The starting design is a 118-residue nanobody (VHH) modelled against a UPF0033 domain-containing protein from the Terrabacteria group. All three of its CDR loops gather around one helix of the target and the stretch that follows it.

Target sequence: MIKVNAMGDACPIPVIKTKNAIREMNGAGQVEVLVDNEIAVQNLTKMAKQKGYQCQSEKISDDEYKVMITVPEGNKSAAADQDAAMNAAREGAAHESEGAAGTAGETAGEDAGQTACLPDSRKKKKIVVLRSGKMGEGNDELGAVLMKGFIYALTELDNLPETILLYNGGAPLSCEGSDSLEDLKTLEAQGVEIMTCGTCLNYYGLSDKLAVGTVTNMYAIAEKMSEADTIICP

Starting nanobody: EVQLVESGGGVVQPGRSLRLSCAASGFDIKFYTMHWVRQAPGKGLEWIGNINGIGNTEYNPSLKSLVTISRDDSTNTLYLQMNSLRAEDTAIYYCARIDNDTLRLGYWGKGTLVTVSS

In silico complex, binder last:
């Protein structure tokens, strides 16, 4: 039995990972797939039906589903696609050679290869906006301690923000001398995009002291905020 | 359009004081760090100092006791006060602003010549 973890993956990645696992299994067997949404369950079920596999699903929790796929002693060549699957799994990136197998004996609408993707996205664009060196309003000294703690807590999240935007009073946080600099560097190393307003850096005399991330402008800031599904502003 | 125009240069005697002005247009200087730089004849550029948006200044340590940078936000004008002028202070004096896209001094005035001579 092969286990596939597709928790947090958006369409079409759960189906791609599952197809690759079946190819690597090189024969009859079972594949267990973990996904975090009902649409992924539906797409896996549809793929299994199209391929003639048995498919059962189970809801484990509000955001956790298990899909069990049983591959019978097969025809249709799993072996021919194995090399492409190995390369894609190593890269961990999107697969370009997915579902190349054609459909024979087409009776009706036969666009079977790509009916798995619906226009719904499971990946939400989450951004953090740091507009001050202090979290909230009230005592300034406490607020600075809280902001440092908040940025540290971000490093420990399972679902990291896509982008951190810094402007106005937040701009110094990404600069030399910031108590949060090492935590922001950790976030950048984990793939978080960190962007600081260039006008704000200029205002504070910090243009040559940015120590993490890149410089941005107000157009890019507005665009990122407009495209976000969730904006966290501590 | 960003423009910087220096003025106030000329011939002065050693030991005297001089204030240079930099009239800015196309942006509000209160939102930027503004710099003074000079170039003596046959020499490279020498950074004098800056004033940031808060009003805090930084100076070249070798010039700190001799210069003061200030600004008047209501006239959008940057100033350089120079005291106890010496022959080695003869130079073209430039004001400059950081380009927000490159984070380098990308906007410069034409400069004003100061000649310290008896």
């Amino acid at each position: 039995m092969i286990k596939v973890n597709a928790m947090g993956d958006a369409c079409p990645i759960p189906v791609i990972k599952t197809k690759n696992a079946i190819r690597e299994m090189n024969g009859a067997g079972q594949v267990e797939v973990l996904v975090d949404n009902e649409i992924a369950v539906q797409n896996l079920t549809k793929m299994a039906k199209q391929k003639g596999y048995q498919c059962q699903s189970e809801k484990i929790s509000d955001d956790e589903y298990k899909v069990m796929i049983t591959v019978p002693e097969g025809n249709k060549s799993a072996a021919a696609d194995q090399d492409a699957a190995m390369n894609a799994a190593r890269e961990g990136a999107a697969h370009e050679s997915e579902g190349a197998a054609g459909t024979a004996g087409e009776t009706a609408g036969e666009d079977a290869g790509q009916t798995a993707c619906l226009p719904d996205s499971r990946k939400k664009k989450k951004i953090v906006v740091l507009r001050s060196g202090k979290m909230g309003e009230g005592n300034d000294e406490l607020g600075a301690v809280l902001m440092k703690g908040f940025i540290y807590a971000l490093t420990e999240l399972d679902n990291l923000p896509e982008t951190i935007l810094l402007y106005n009073g937040g701009a110094p946080l990404s600069c030399e001398g910031s108590d949060s600099l090492e935590d922001l560097k950790t976030l950048e190393a984990q793939g978080v995009e960190i962007m600081t307003c260039g006008t704000c850096l200029n205002y504070y005399g910090l243009s040559d002291k940015l120590a993490v991330g890149t410089v941005t402008n107000m157009y890019a800031i507005a665009e990122k905020m407009s495209e976000a599904d969730t904006i966290i502003c501590p | 359009e960003v423009q910087l125009v220096e003025s106030g240069g000329g011939v002065v005697q050693p030991g005297r004081s001089l204030r240079l002005s930099c009239a800015a247009s196309g942006f509000d200087i209160k939102f930027y760090t503004m710099h003074w730089v000079r170039q003596a004849p046959g020499k490279g550029l020498e950074w004098i100092g800056n004033i940031n948006g808060i009003g805090n200044t930084e100076y070249n340590p070798s010039l700190k006791s001799l210069v003061t940078i200030s600004r008047d936000d209501s006239t959008n004008t940057l100033y350089l006060q120079m005291n106890s002028l010496r022959a080695e202070d003869t130079a073209i004096y430039y004001c400059a602003r950081i380009d927000n896209d490159t984070l380098r001094l990308g906007y410069w005035g034409k400069g004003t010549l100061v000649t310290v001579s008896s």

Every structure and binding outcome here is a computational estimate, and none has been measured. Numbering is sequential along each chain, with no antibody scheme applied.

In CDR1, Phe31 rests on target Tyr203 and Tyr32 on target Asn202, while Thr33 hydrogen-bonds to target Asn202 and Gly205. In CDR2, Asn52, Gly53 and Ile54 meet target Tyr203 and Tyr204, and Glu58 forms a salt bridge with target Lys209. In CDR3, Ile98 and Asn100 engage target Asn202, and Leu103 lies against target Ser207 and Val215. Each trial mutates the template, meaning the best nanobody so far.

## Trial 1: Phe31Trp/Thr33Leu

Phe31 leans on target Tyr203, and Thr33 hydrogen-bonds to target Asn202 and Gly205. Once Phe31Trp/Thr33Leu is introduced, the predicted interaction weakens sharply. The variant cannot be placed reliably. Losing the threonine hydroxyl or adding bulk could be responsible, but the mutations are not tested separately.

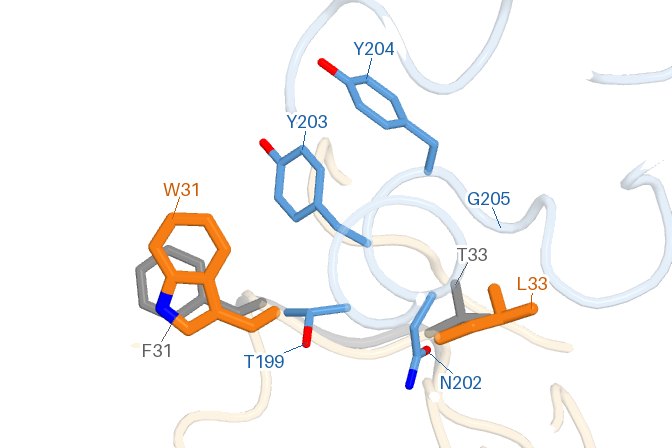
Phe31Trp/Thr33Leu laid onto the template's pose near target Asn202, Tyr203 and Gly205, with old side chains gray, new ones orange and target residues blue. Throughout, dashed lines are the polar contacts of just the one model drawn; the text counts only contacts that most of the models share.

## Trial 2: Thr33Tyr/Asn52Tyr

Thr33 bonds to the target backbone at Asn202 and Gly205, and Asn52 does so at Tyr204. Modelled in complex, the Thr33Tyr/Asn52Tyr variant seems about as good a binder, and the template stays. It sits differently, however: both tyrosines meet target Glu193, and Tyr33 also lies on target Met195 and Thr214. The tie therefore does not show that tyrosines fit the original site.

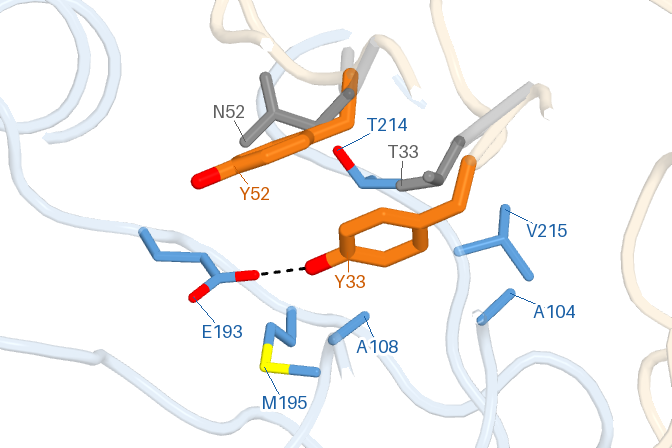
Thr33Tyr/Asn52Tyr near target Glu193, Met195 and Thr214, with the template laid onto the new pose.

## Trial 3: Ile54Pro

Ile54 lies against target Tyr203 and Tyr204. With Ile54Pro, the nanobody is predicted to bind more tightly, and it becomes the template. Proline touches the same tyrosines in a shifted pose. Its ring suits aromatic faces and restricts the backbone, which may steady CDR2.

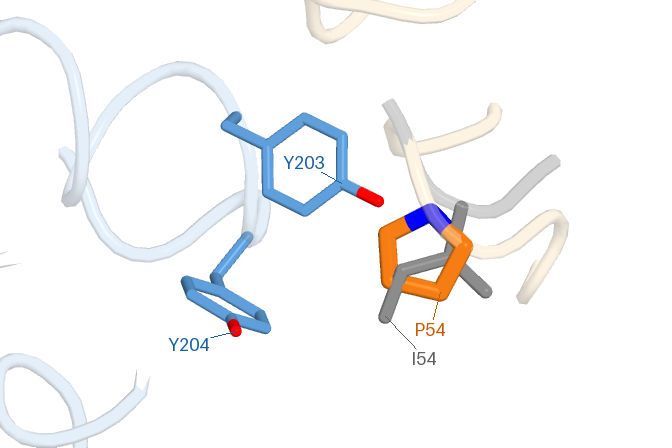
Ile54Pro beside target Tyr203 and Tyr204.

## Trial 4: Asn56Glu/Gly106Ala

Neither Asn56 in CDR2 nor Gly106 in CDR3 is in lasting contact with the target. Asn56Glu/Gly106Ala brings a gain in computed affinity, and both mutations are carried forward. The new residues make no stable contact either, so contacts do not explain the gain, and neither mutation can be credited alone.

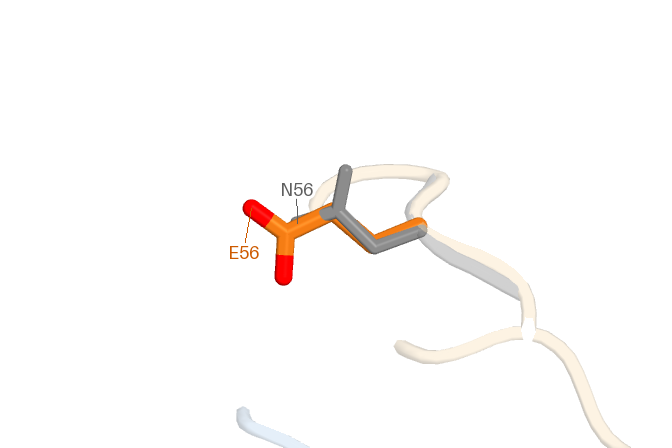
Asn56Glu, with no target residue near enough to draw.

## Trial 5: Asn100His

Asn100 in CDR3 rests on target Thr199 and hydrogen-bonds to target Asn202. If Asn100His is made, binding is expected to be far poorer. Histidine trades those contacts for one with target Gly198, and binder Ile98 stops packing against target Asn202. The ring probably cannot reproduce the smaller amide's bonding geometry.

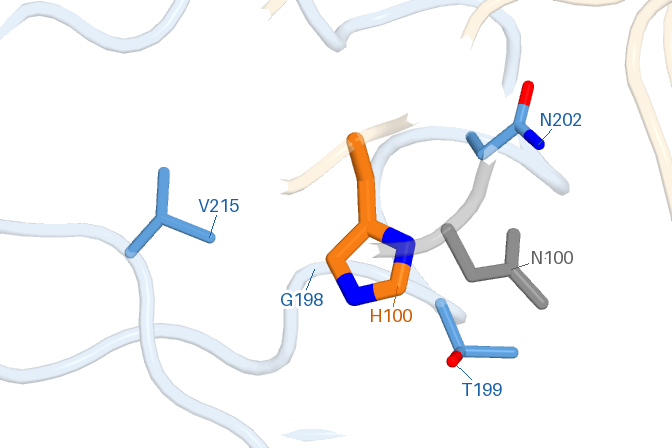
Asn100His near target Gly198, Thr199 and Asn202.

## Trial 6: Asn100Asp

The template retains Asn100 against target Thr199 and Asn202. Grafting Asn100Asp onto it greatly loosens its predicted grip. The nanobody adopts another pose, in which the aspartate only grazes target Lys46. Aspartate matches asparagine in size, so its charge or its lack of a side-chain hydrogen-bond donor is the likely cause.

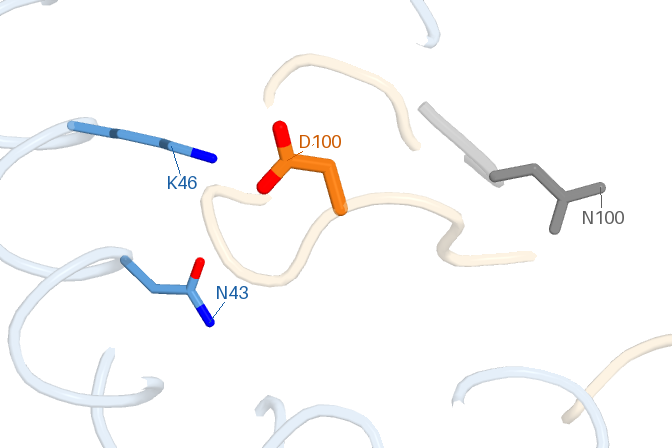
Asn100Asp near target Asn43 and Lys46, with the template laid onto the new pose.

## Trial 7: Pro54Ile

Pro54 contacts target Tyr203 and Tyr204. Once Pro54Ile restores the original residue, the modelled interaction weakens, so proline stays. Isoleucine here reaches only Tyr203, consistent with proline holding the loop in a better shape for the tyrosine pair.

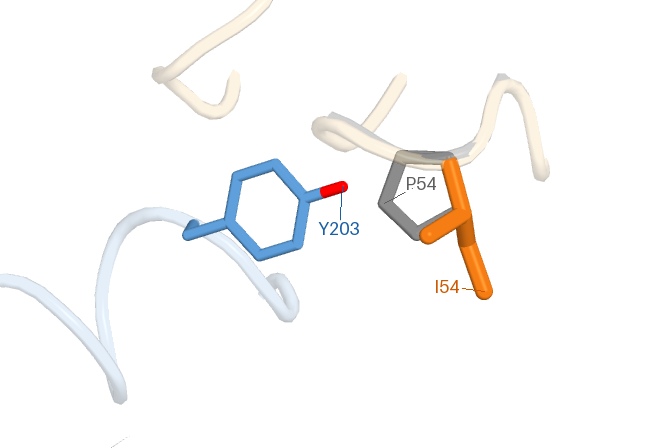
Pro54Ile beside target Tyr203, with the template laid onto the new pose.

## Trial 8: Ile98Ala

Ile98 in CDR3 presses against target Asn202 and bonds to it through its own backbone. The Ile98Ala variant is modelled as a stronger binder and becomes the template. Alanine keeps the bond without the packing, and a hydrogen bond from the backbone of binder Thr33 to Asn202 also disappears. Lost contacts do not explain a gain, but a smaller side chain may relieve crowding.

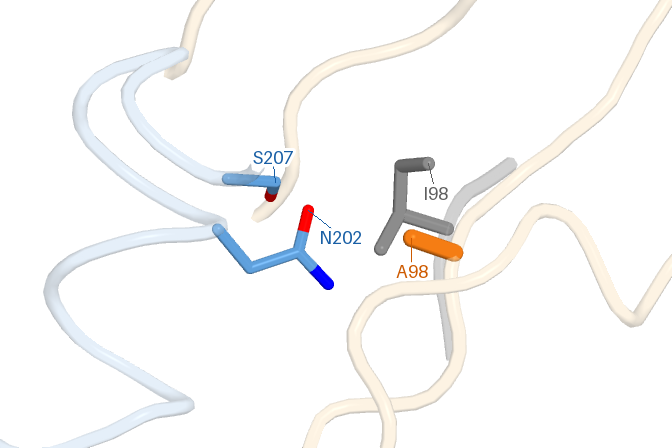
Ile98Ala near target Asn202 and Ser207.

## Trial 9: Ala98Val

Ala98 holds target Asn202 by a backbone hydrogen bond alone. With Ala98Val, the nanobody is predicted to bind more loosely. Packing against Asn202 returns, as does the bond from binder Thr33. Alanine thus outperforms both valine and isoleucine, suggesting that a branched side chain costs more here than its contacts repay.

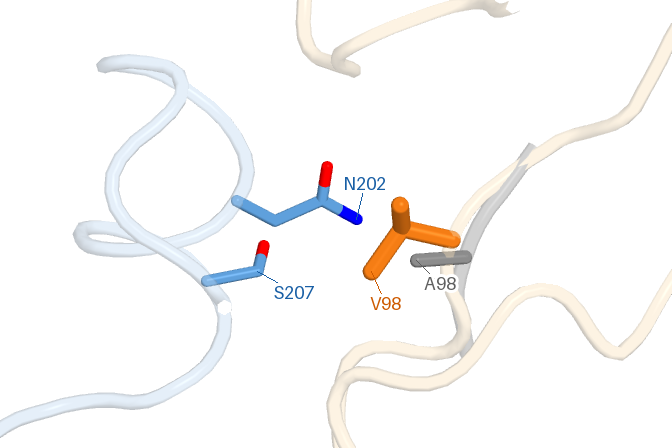
Ala98Val near target Asn202 and Ser207.

## Trial 10: Thr33Glu/Asn52His

Between them, Thr33 and Asn52 bond to the target backbone at Asn202, Tyr204 and Gly205. Thr33Glu/Asn52His gives a large loss in computed affinity. No dependable pose emerges. Both replacements are polar, so side-chain length and shape may matter as much as polarity.

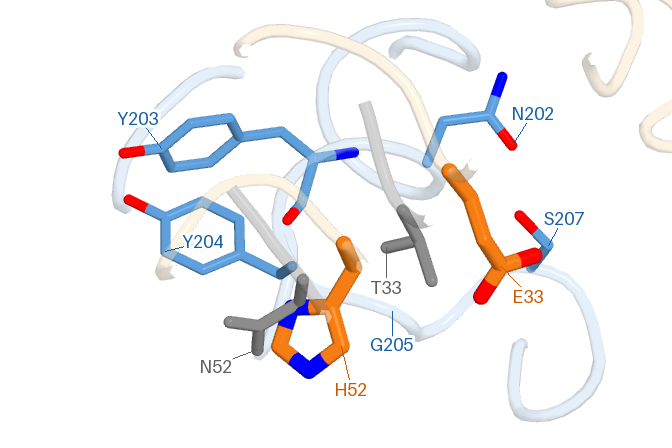
Thr33Glu/Asn52His near target Asn202, Tyr204 and Gly205.

## Trial 11: Thr33Gln/Asp99Tyr

Thr33 bonds to target Asn202 and Gly205, while Asp99 in CDR3 just brushes Asn202. If Thr33Gln/Asp99Tyr is made, binding is expected to be much poorer. The nanobody's placement becomes uncertain. Glutamine may be too long to make threonine's bonds, though the new tyrosine could also be responsible.

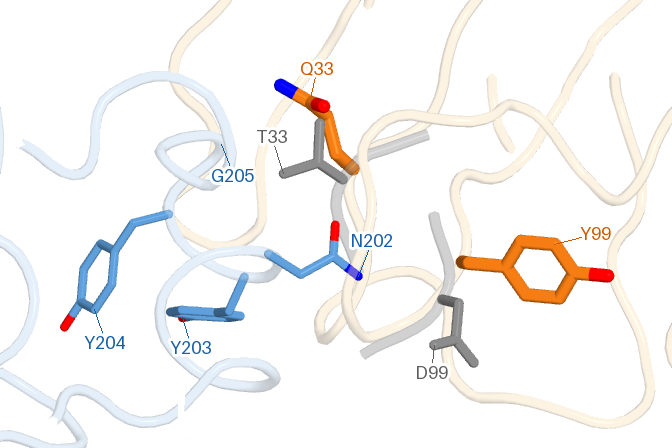
Thr33Gln/Asp99Tyr near target Asn202, Tyr203 and Gly205.

## Trial 12: Gly53Arg

Gly53 in CDR2 bonds backbone to backbone with target Tyr203. Adding Gly53Arg to the template severely loosens its modelled grip. No trustworthy pose is found, perhaps because such a close approach leaves no room for a long side chain.

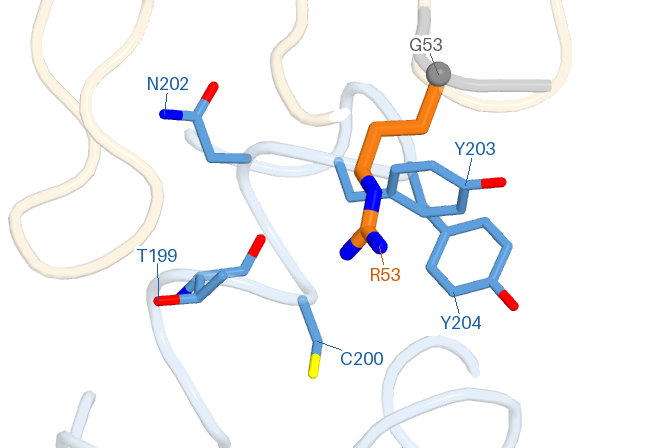
Gly53Arg laid onto the template's pose near target Thr199, Tyr203 and Tyr204.

## Trial 13: Gly53Met

The same glycine, bonded to target Tyr203, now receives an uncharged side chain. Once Gly53Met is introduced, the predicted interaction weakens greatly. The pose is again unresolved. Charge alone cannot explain both results, which points to bulk or to a backbone shape that favors glycine.

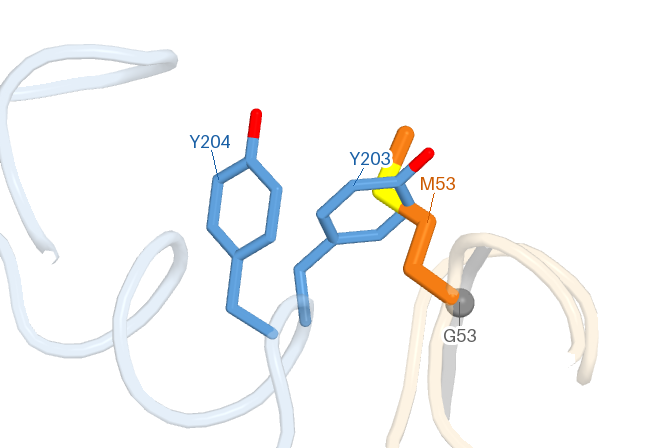
Gly53Met laid onto the template's pose near target Tyr203 and Tyr204.

## Trial 14: Leu103Gly

Leu103 in CDR3 covers target Gly198, Leu201, Ser207 and Val215. In the modelled complex, the Leu103Gly variant appears to be a weaker binder. Glycine only skims Ser207, probably leaving this partly hydrophobic patch unfilled. Binder Thr33 regains its backbone bond to target Asn202, which does not make up the difference.

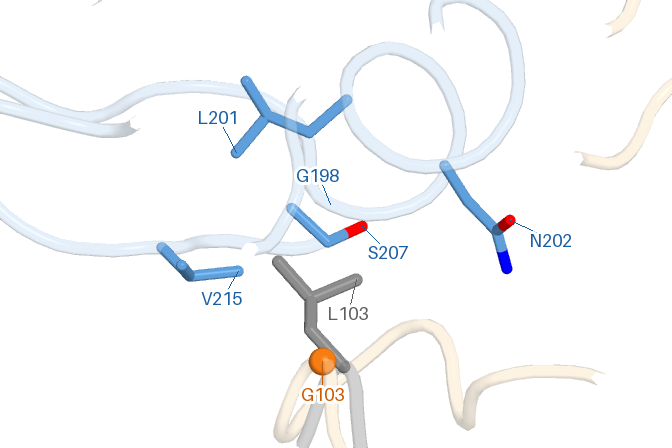
Leu103Gly near target Gly198, Leu201, Ser207 and Val215.

## Trial 15: Asn100Asp with Ala98

In the template carrying Ala98, Asn100 hydrogen-bonds to both target Thr199 and Asn202. With Asn100Asp, this nanobody is predicted to bind far more loosely. Aspartate still touches Thr199 and bonds to Asn202, but the bond to Thr199 is gone. As in trial 6, the site seems to prefer a neutral amide to a carboxylate.

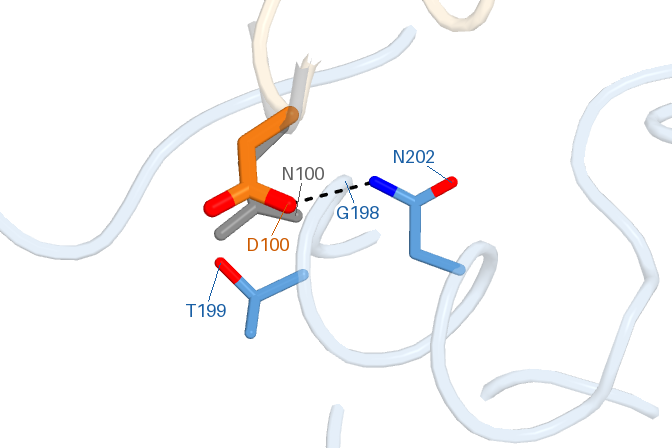
Asn100Asp near target Gly198, Thr199 and Asn202.

## Trial 16: Glu58Ala/Leu103Val

Glu58 pairs with target Lys209, and Leu103 fills the patch around target Leu201 and Val215. Glu58Ala/Leu103Val shows a steep loss in predicted affinity. The pose shifts, the salt bridge disappears, and the shorter valine misses Leu201 while keeping the rest of the patch. Either loss may contribute.

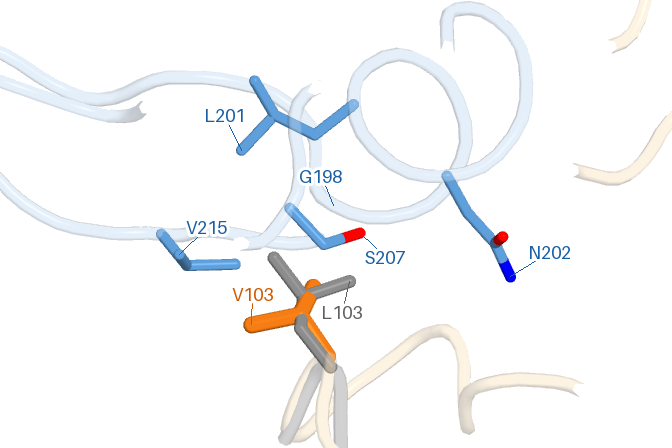
Leu103Val near target Gly198, Leu201, Ser207 and Val215.

## Trial 17: Asn52Pro/Gly53Asn

Asn52 and Gly53 bond to the target backbone at Tyr204 and Tyr203 respectively. If Asn52Pro/Gly53Asn is made, binding is expected to be far poorer. No convincing arrangement is found. Proline removes a bonding amide and asparagine adds bulk in glycine's place, so either could disrupt CDR2.

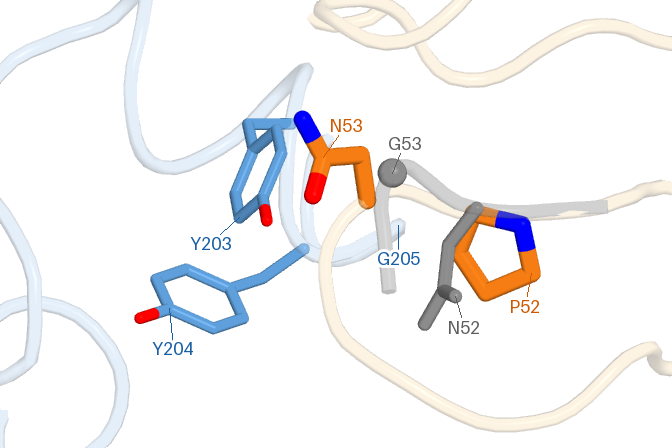
Asn52Pro/Gly53Asn laid onto the template's pose near target Tyr203, Tyr204 and Gly205.

## The final design and the target's preferences

The best design is the template from trial 8, carrying Ile54Pro/Asn56Glu/Ile98Ala/Gly106Ala. It is predicted to bind far better than the start, and its interface is modelled with confidence.

Final nanobody: EVQLVESGGGVVQPGRSLRLSCAASGFDIKFYTMHWVRQAPGKGLEWIGNINGPGETEYNPSLKSLVTISRDDSTNTLYLQMNSLRAEDTAIYYCARADNDTLRLAYWGKGTLVTVSS

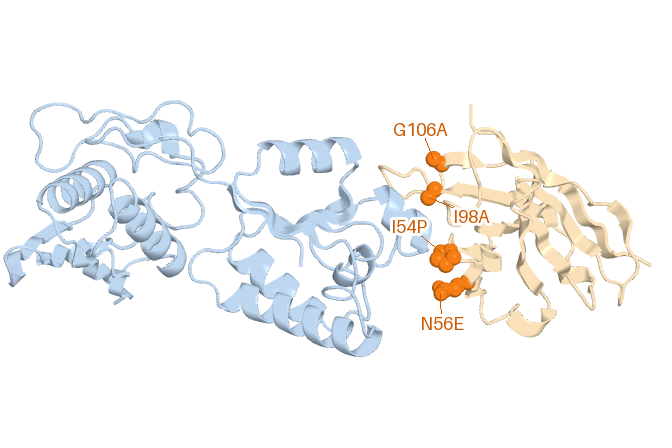
The final complex, with the target pale blue, the nanobody pale orange and the side chains that differ from the start as orange spheres.

The predictions favor compact binder residues that hydrogen-bond along the target from Thr199 to Gly205: threonine at 33, asparagine at 52, glycine at 53, a small alanine at 98 and a neutral asparagine at 100. Nonpolar packing surrounds these bonds, with Phe31 on target Tyr203, Pro54 on target Tyr203 and Tyr204, and Leu103 long enough to reach target Leu201. Glu58 supplies a negative charge opposite target Lys209. Binder positions 31, 33, 52 and 58 change only in paired mutations, so their individual needs are less certain, and Glu56 and Ala106 are supported only together.

The predictions disfavor long side chains at binder position 53, branched ones at 98, histidine or aspartate at 100, and stripping away the side chain at 103. Every variant with a larger residue at 33 either loses a reliable pose or sits differently. Around target Asn202, they favor an uncrowded fit over additional contacts.